Scientist: The target is thioredoxin, a small redox protein, with this sequence: MAVAVTTDQTFENDTAKGVTLTDFWATWCGPCRMQSPVVEQLSQEMDNVTFNKMDVDQNPNTAQQFGIMSIPTLLVKKDGEVVDSIVGYHSKEQLQKILDQYL
The starting binder is a nanobody, numbered sequentially along its chain: DVQLQESGGGLVQAGGSLRLSCAASGSILTFDTGGWWRQAPGKEREFVARILKDGTISLADSVKGRFTISIDSAENTLALQMNRLKPEDTAVYYCFAASENMYWGQGTQVTVSS

Predicted complex (target, then binder):
């Protein structure tokens, strides 16, 4: 599965059901260049999680609404409710272990 | 650890000008990006202007040709020059700066009367 683009307008719908992970990133964010490929790779391996990405430079309202103060941040929701917020770079194995807790 | 403080807001008649300034407690030259967003009552915060560390500038379509963003490194400020103001420019204007961490100012009110 590919990482889908989500926006301020679609985020609520895109994260409403199941376990979702959303990669909050921006083009000016150096560490995001390391994190985003890991998220993409994980999306190919975990069929039971929906993976999204949101450019916070183009979509500032969602990051503000959820108190996201730094990037990269991976926001985890289960059935529409925030269950985790993963700040800073994490490996594929670390993320898989974290996501397994919510499945 | 970085604080941003906006100034320069106020009441102005349509067609007038205002200059907003954003002072940073740390060096503004360390940020990868700086900019201005605005929020009108009952609406979502929307993009106005951005300047990247390399000098690349982006403006919302609604303000192109009227607003100018700049960095004054000597004063350590991010500025927004707003010309030919319209009532629809009425909003709270927020300064934004970021690298790994994202910082927002508290906002300054701009009110444009017809």
């Amino acid at each position: 599965m590919a990482v889908a683009v989500t926006t301020d307008q679609t985020f609520e719908n895109d994260t409403a059901k199941g376990v979702t992970l959303t990669d909050f990133w921006a083009t000016w964010c150096g560490p995001c260049r390391m994190q985003s490929p890991v998220v993409e790779q994980l999306s190919q391996e975990m069929d039971n999680v929906t993976f999204n990405k949101m450019d916070v430079d183009q979509n500032p309202n969602t990051a503000q609404q959820f108190g996201i103060m730094s990037i990269p941040t991976l926001l985890v929701k289960k059935d529409g409710e925030v269950v985790d917020s993963i700040v800073g770079y994490h490996s594929k194995e670390q993320l898989q272990k974290i996501l397994d807790q919510y499945l | 650890d970085v604080q941003l403080q906006e100034s320069g807001g106020g009441l102005v008649q349509a067609g007038g000008s205002l200059r907003l300034s954003c002072a940073a407690s740390g060096s503004i030259l360390t940020f990868d990006t700086g900019g201005w967003w605005r929020q009108a009552p009952g609406k979502e915060r929307e993009f106005v202007a951005r300047i990247l560390k390399d000098g690349t500038i982006s403006l919302a379509d609604s303000v192109k040709g009227r607003f100018t963003i700049s960095i004054d490194s000597a004063e350590n400020t991010l500025a927004l020059q707003m010309n030919r103001l319209k009532p629809e420019d009425t909003a709270v204007y927020y300064c934004f700066a970021a690298s790994e961490n994202m910082y927002w100012g508290q906002g300054t009110q701009v009110t444009v009367s017809s």
How does it sit on the target?

Colleague: The prediction finds no placement it can trust. Every structure and outcome here is computed, so each verdict reflects a modelled interface and no laboratory measurement. Each candidate is compared with the reference, the best design so far, which is initially this nanobody.

Scientist: What happens with the binder swaps D32E in CDR1 and E100L in CDR3?

Colleague: Without a settled pose, neither old residue has a known partner. The pair comes out behind in the prediction. The acid gets longer at 32 and gives way to a hydrophobic side chain at 100, but the placement stays uncertain.

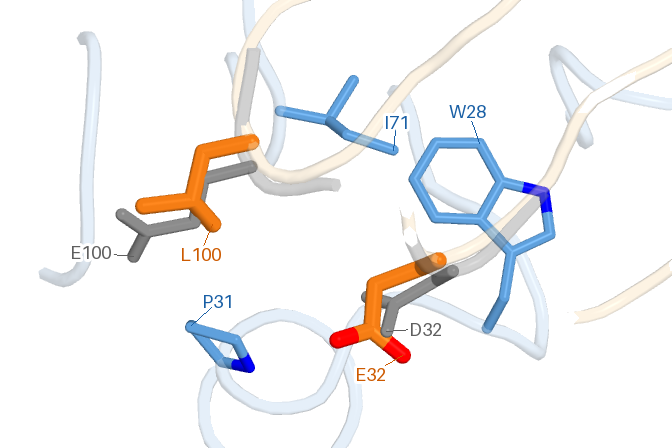
Binder swaps D32E and E100L with target W28, P31 and I71, old side chains in gray, new ones in orange and target residues in blue. Throughout, dashed lines are the polar contacts of just the one model drawn; the text counts only contacts that most of the models share.

Scientist: And S99I with E100F, both in CDR3?

Colleague: The calculation disfavors them. They make the loop much more hydrophobic, yet no dependable interface appears, so contacts cannot explain the decline.

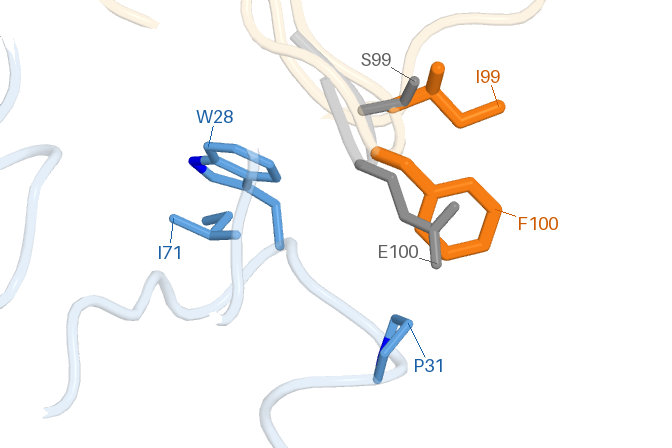
Swaps S99I and E100F with target W28, P31 and I71.

Scientist: What about T33L in CDR1 with R50Y in CDR2?

Colleague: The predicted effect is negative. A hydroxyl and a positive charge give way to aliphatic and aromatic bulk, and the nanobody still has no clear seat.

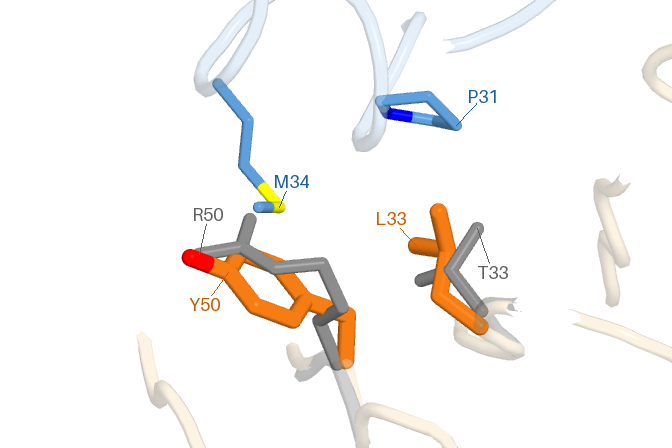
Swaps T33L and R50Y with target P31 and M34, the old binder overlaid on the new pose.

Scientist: Suppose L52V in CDR2 joins S99L and N101K in CDR3.

Colleague: That candidate is predicted to destabilize the complex. It shortens one side chain, enlarges another and adds a charge, but with the pose unresolved I cannot say which matters.

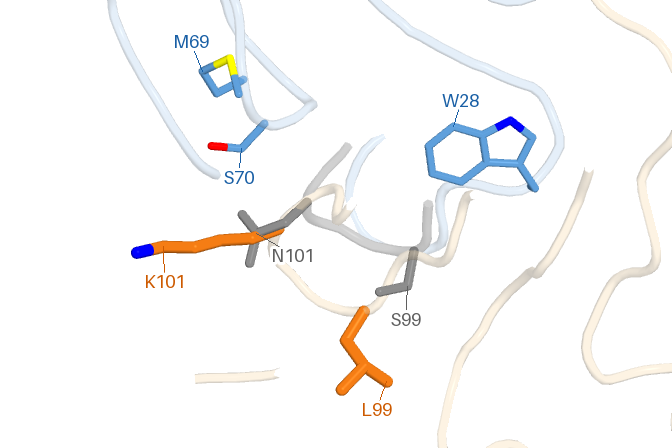
Swaps S99L and N101K with target W28, M69 and S70.

Scientist: How do D32T and S99G fare?

Colleague: They fall behind the reference in the prediction. CDR1 loses an acid and glycine should make CDR3 more flexible, though no reliable structure ties either change to the result.

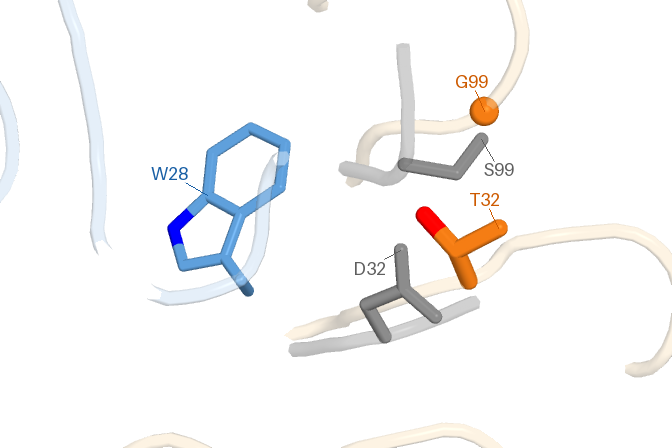
Swaps D32T and S99G with target W28.

Scientist: And R50G with A98T in CDR3?

Colleague: This pair is expected to reduce affinity. Position 50 loses its side chain and 98 gains a branched, polar one, while the binding mode remains undefined.

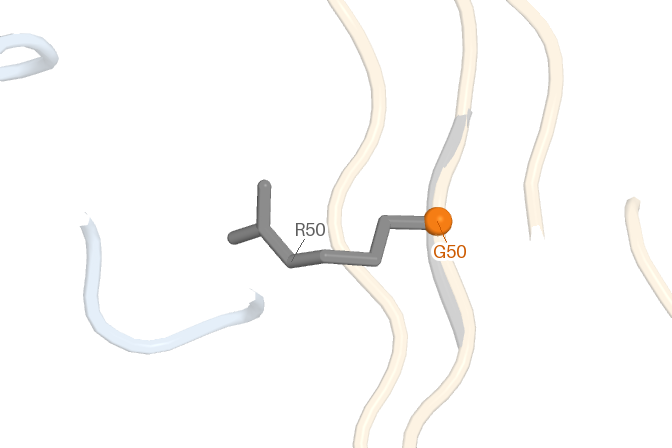
Swap R50G, the old binder overlaid on the new pose, with no target residue near enough to draw.

Scientist: What if glutamine goes into two loops, as T33Q and N101Q?

Colleague: The calculation disfavors that. Glutamine can donate and accept hydrogen bonds over a longer reach, but no trustworthy pose shows either one finding a partner.

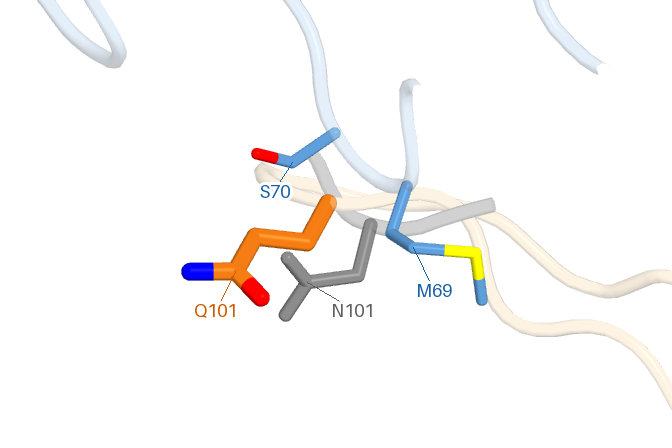
Swap N101Q with target M69 and S70.

Scientist: Then R50L, with S99V and M102I in CDR3?

Colleague: Together they have a negative predicted effect. These branched hydrophobic residues leave the placement unsettled, so the reference is still the starting nanobody.

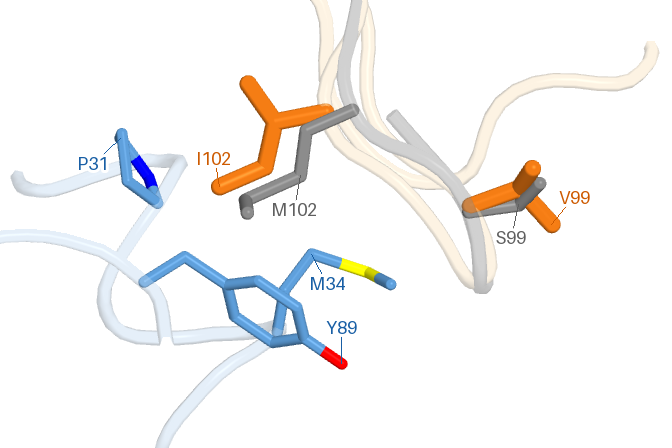
Swaps S99V and M102I with target P31, M34 and Y89, the old binder overlaid on the new pose.

Scientist: What do T30S in CDR1 and R50K do?

Colleague: Neither old residue has an assignable contact. The candidate is predicted to stabilize the complex and becomes the reference. A credible pose emerges, with binder K50 forming a salt bridge to target D57, while binder S30 has no consistent partner. Lysine looks like the contributor, although the swaps are not separated. Arginine is positive too, so I would infer that the size and shape of the charged group matter as well.

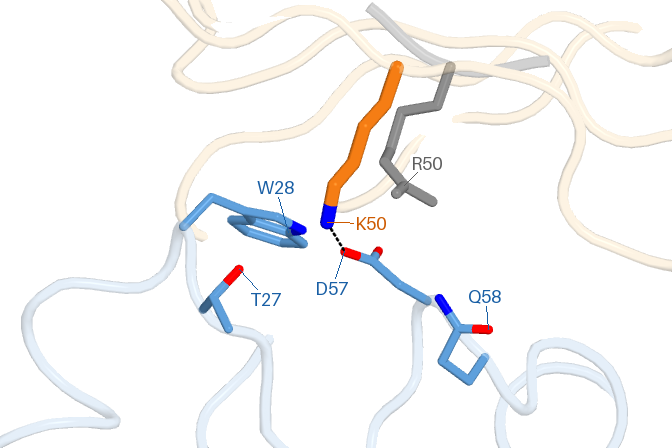
Swap R50K with target T27, W28, D57 and Q58.

Scientist: From there, what about D32E, N101D and, in CDR3, F96A?

Colleague: In the reference, binder D32 grazes target W28, F96 rests against that tryptophan, and N101 brushes target M69 and S70. The predicted effect is about neutral, so the reference stays. Binder E32 now lies against W28, D101 hydrogen-bonds to S70, and K50 gains a hydrogen bond to target T27. However, A96 makes no lasting contact, and binder M102 loses its packing against target S70 and I71. The gains and losses may cancel.

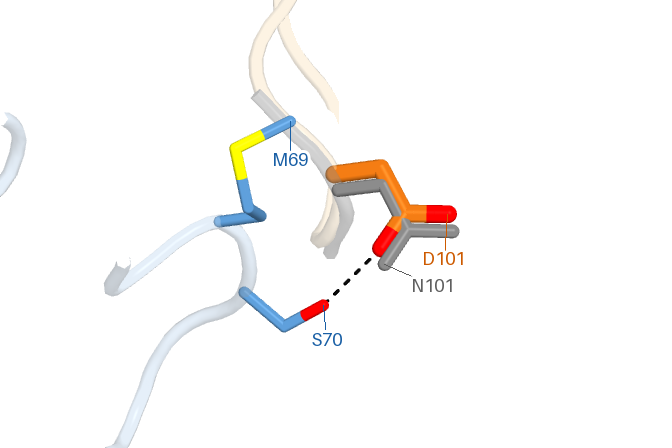
Swap N101D with target M69 and S70.

Scientist: And D32N with F96Y?

Colleague: Both old residues meet target W28, the aspartate lightly and the phenylalanine more fully. The candidate comes out far behind in the prediction, and the pose is no longer reliable. Chemically these are small changes, an acid turned amide and an added hydroxyl. The interface may be sensitive to either, but I cannot tell which.

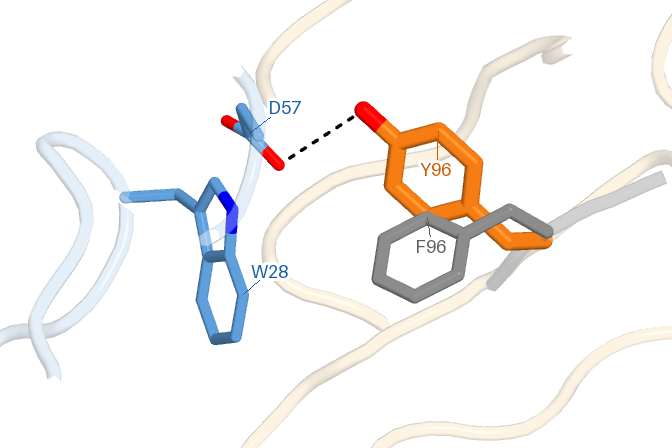
Swap F96Y with target W28 and D57.

Scientist: How about T33V, S99F and E100L together?

Colleague: Binder T33 sits against target W28, S99 just reaches it, and E100 shares a backbone hydrogen bond with target I71. The calculation favors this candidate, and all three swaps carry forward. V33 keeps the W28 contact, F99 has no persistent partner, and L100 only skims target S70, without the backbone bond. Those contacts do not explain the gain. Valine keeps threonine's shape while replacing its hydroxyl with a methyl, which might suit the face of a tryptophan.

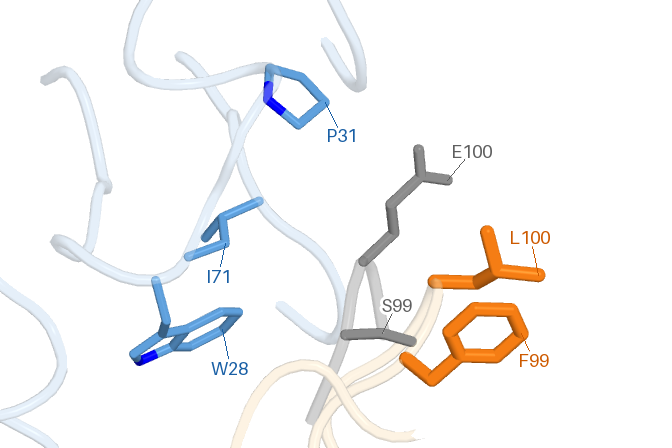
Swaps E100L and S99F with target W28, P31 and I71.

Scientist: What comes of D32H with L100R?

Colleague: Binder D32 has only a glancing contact with target W28, as L100 does with target S70. These swaps are predicted to destabilize the complex severely, leaving no dependable pose. Removing an acid and adding an arginine shifts the loops toward positive charge, which may suit this surface poorly, though histidine's bulk could also matter.

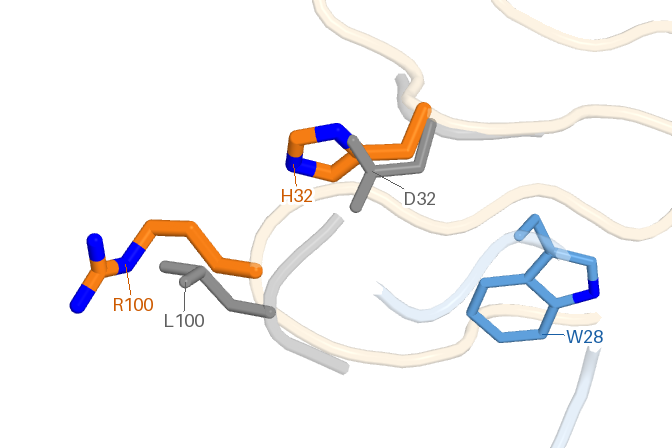
Swaps D32H and L100R with target W28, the candidate overlaid on the reference pose.

Scientist: And two arginines, L52R and F96R?

Colleague: Binder L52 and F96 both lean on target W28. A large drop in affinity is expected, and the placement becomes uncertain. Arginine can stack on tryptophan, but here it replaces two nonpolar contacts, and the cost of burying charge is a plausible reason for the loss.

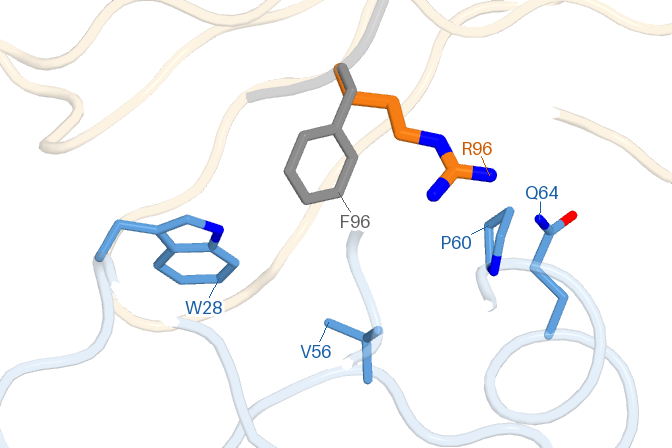
Swap F96R with target W28, V56, P60 and Q64, the candidate overlaid on the reference pose.

Scientist: What about D32E paired with N101T?

Colleague: Binder D32 sits at the edge of target W28, and N101 makes faint contact with target M69 and S70. The predicted effect is positive, giving a new reference. E32 packs against W28, probably through its extra methylene, and T101 hydrogen-bonds to S70. Binder L100 now meets target P31 and regains the backbone bond with target I71, although binder M102 stops packing against S70. CDR3 appears better seated. D32E also occurs in a losing candidate and a neutral one, so any benefit seems to depend on the accompanying residues.

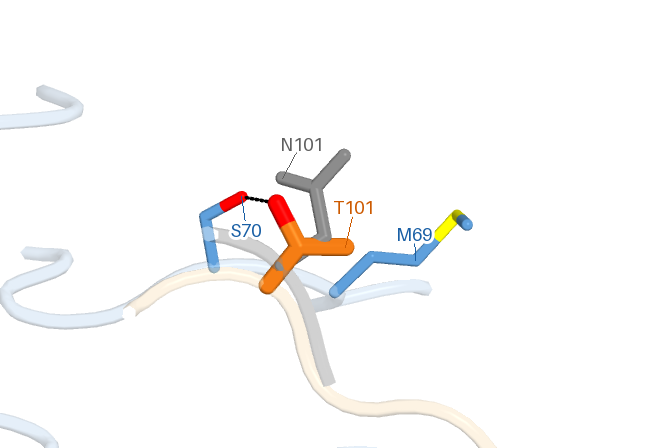
Swap N101T with target M69 and S70.

Scientist: How does the combination V33F, K50Y and F96I do?

Colleague: Binder V33 and F96 contact target W28, and K50 pairs with target D57. It is heavily disfavored by the calculation, and no credible pose remains. Tyrosine cannot make that salt bridge, and phenylalanine at 33 may crowd the tryptophan. With the swaps made together, the blame cannot be divided.

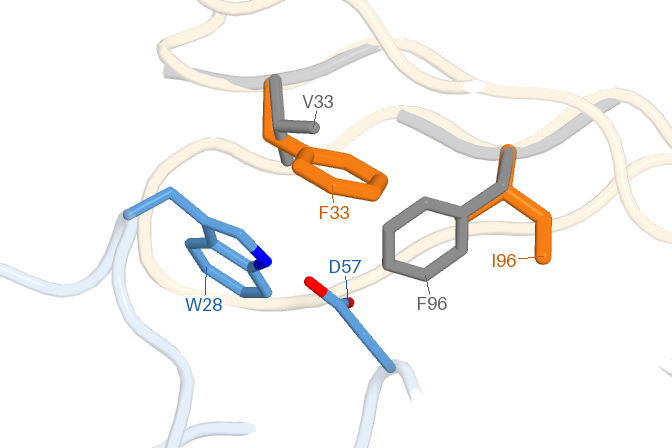
Swaps V33F and F96I with target W28 and D57, the candidate overlaid on the reference pose.

Scientist: And S58D in CDR2 with F96L?

Colleague: Binder S58 has no regular partner, while F96 lies against target W28. The pair comes out ahead in the prediction and is kept. Binder D58 only brushes target Q58, and L96 has no stable contact, so the contacts offer little explanation. Evidently the model does not need an aromatic ring at 96.

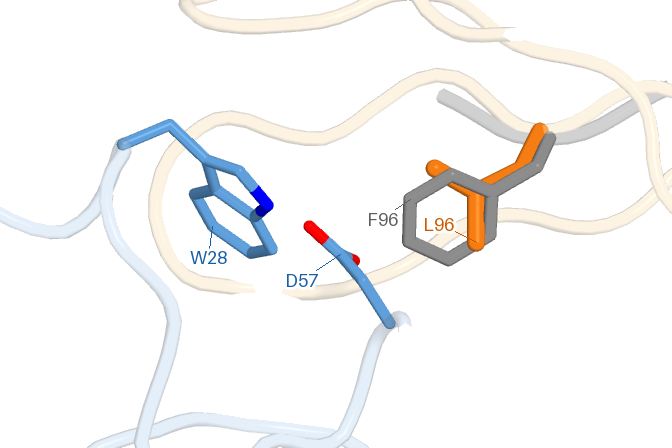
Swap F96L with target W28 and D57.

Scientist: Which design is best overall?

Colleague: That one, carrying T30S, D32E, T33V, R50K, S58D, F96L, S99F, E100L and N101T. It is far ahead of the start in the prediction, with a confidently modelled interface. Its sequence is: DVQLQESGGGLVQAGGSLRLSCAASGSILSFEVGGWWRQAPGKEREFVAKILKDGTIDLADSVKGRFTISIDSAENTLALQMNRLKPEDTAVYYCLAAFLTMYWGQGTQVTVSS

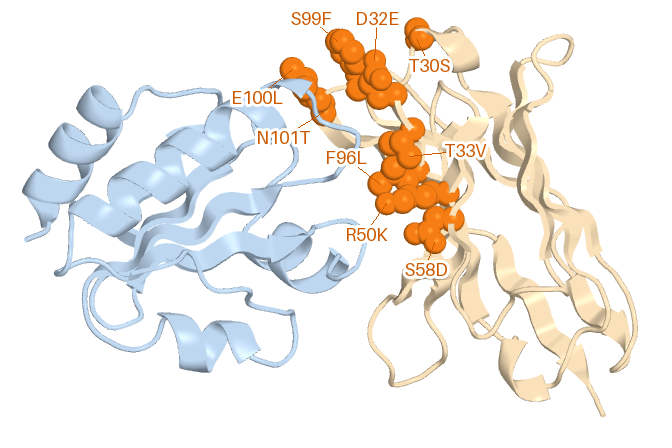
The whole final complex, target in pale blue and binder in pale orange, with side chains that differ from the start as orange spheres.

Scientist: So what does this target want from a binder?

Colleague: The predictions favor surrounding target W28, a loop residue, with nonpolar surface. Binder V33, L52, A98, M102 and the stem of E32 supply it. They also favor lysine at binder 50, opposite target D57.

Along the target loop from M69 to I71, the favored arrangement uses backbone hydrogen bonds, binder L100 to I71 and M102 to M69, with a short polar side chain, T101, bonding to S70. Hydrophobic side chains reinforce it, L100 against target P31 and M102 against target V56 and M69.

The framework contributes too. Binder W37 hydrogen-bonds to the backbone of target D57 and packs against D57 and P60, while binder R45 and E44 meet the helix at P60 and N61. E44 also lies near the like charge of target D8, a possible liability that no candidate tests.

The predictions argue against losing the lysine at binder 50, and against combinations with arginine at 52, 96 or 100, asparagine or histidine at 32, or phenylalanine at 33. At 96, leucine and alanine appear tolerated, whereas candidates with tyrosine or isoleucine lose the pose. Every candidate combines swaps, so these are computed preferences in context, and adding hydrophobic residues before a pose is established brings no predicted gain here.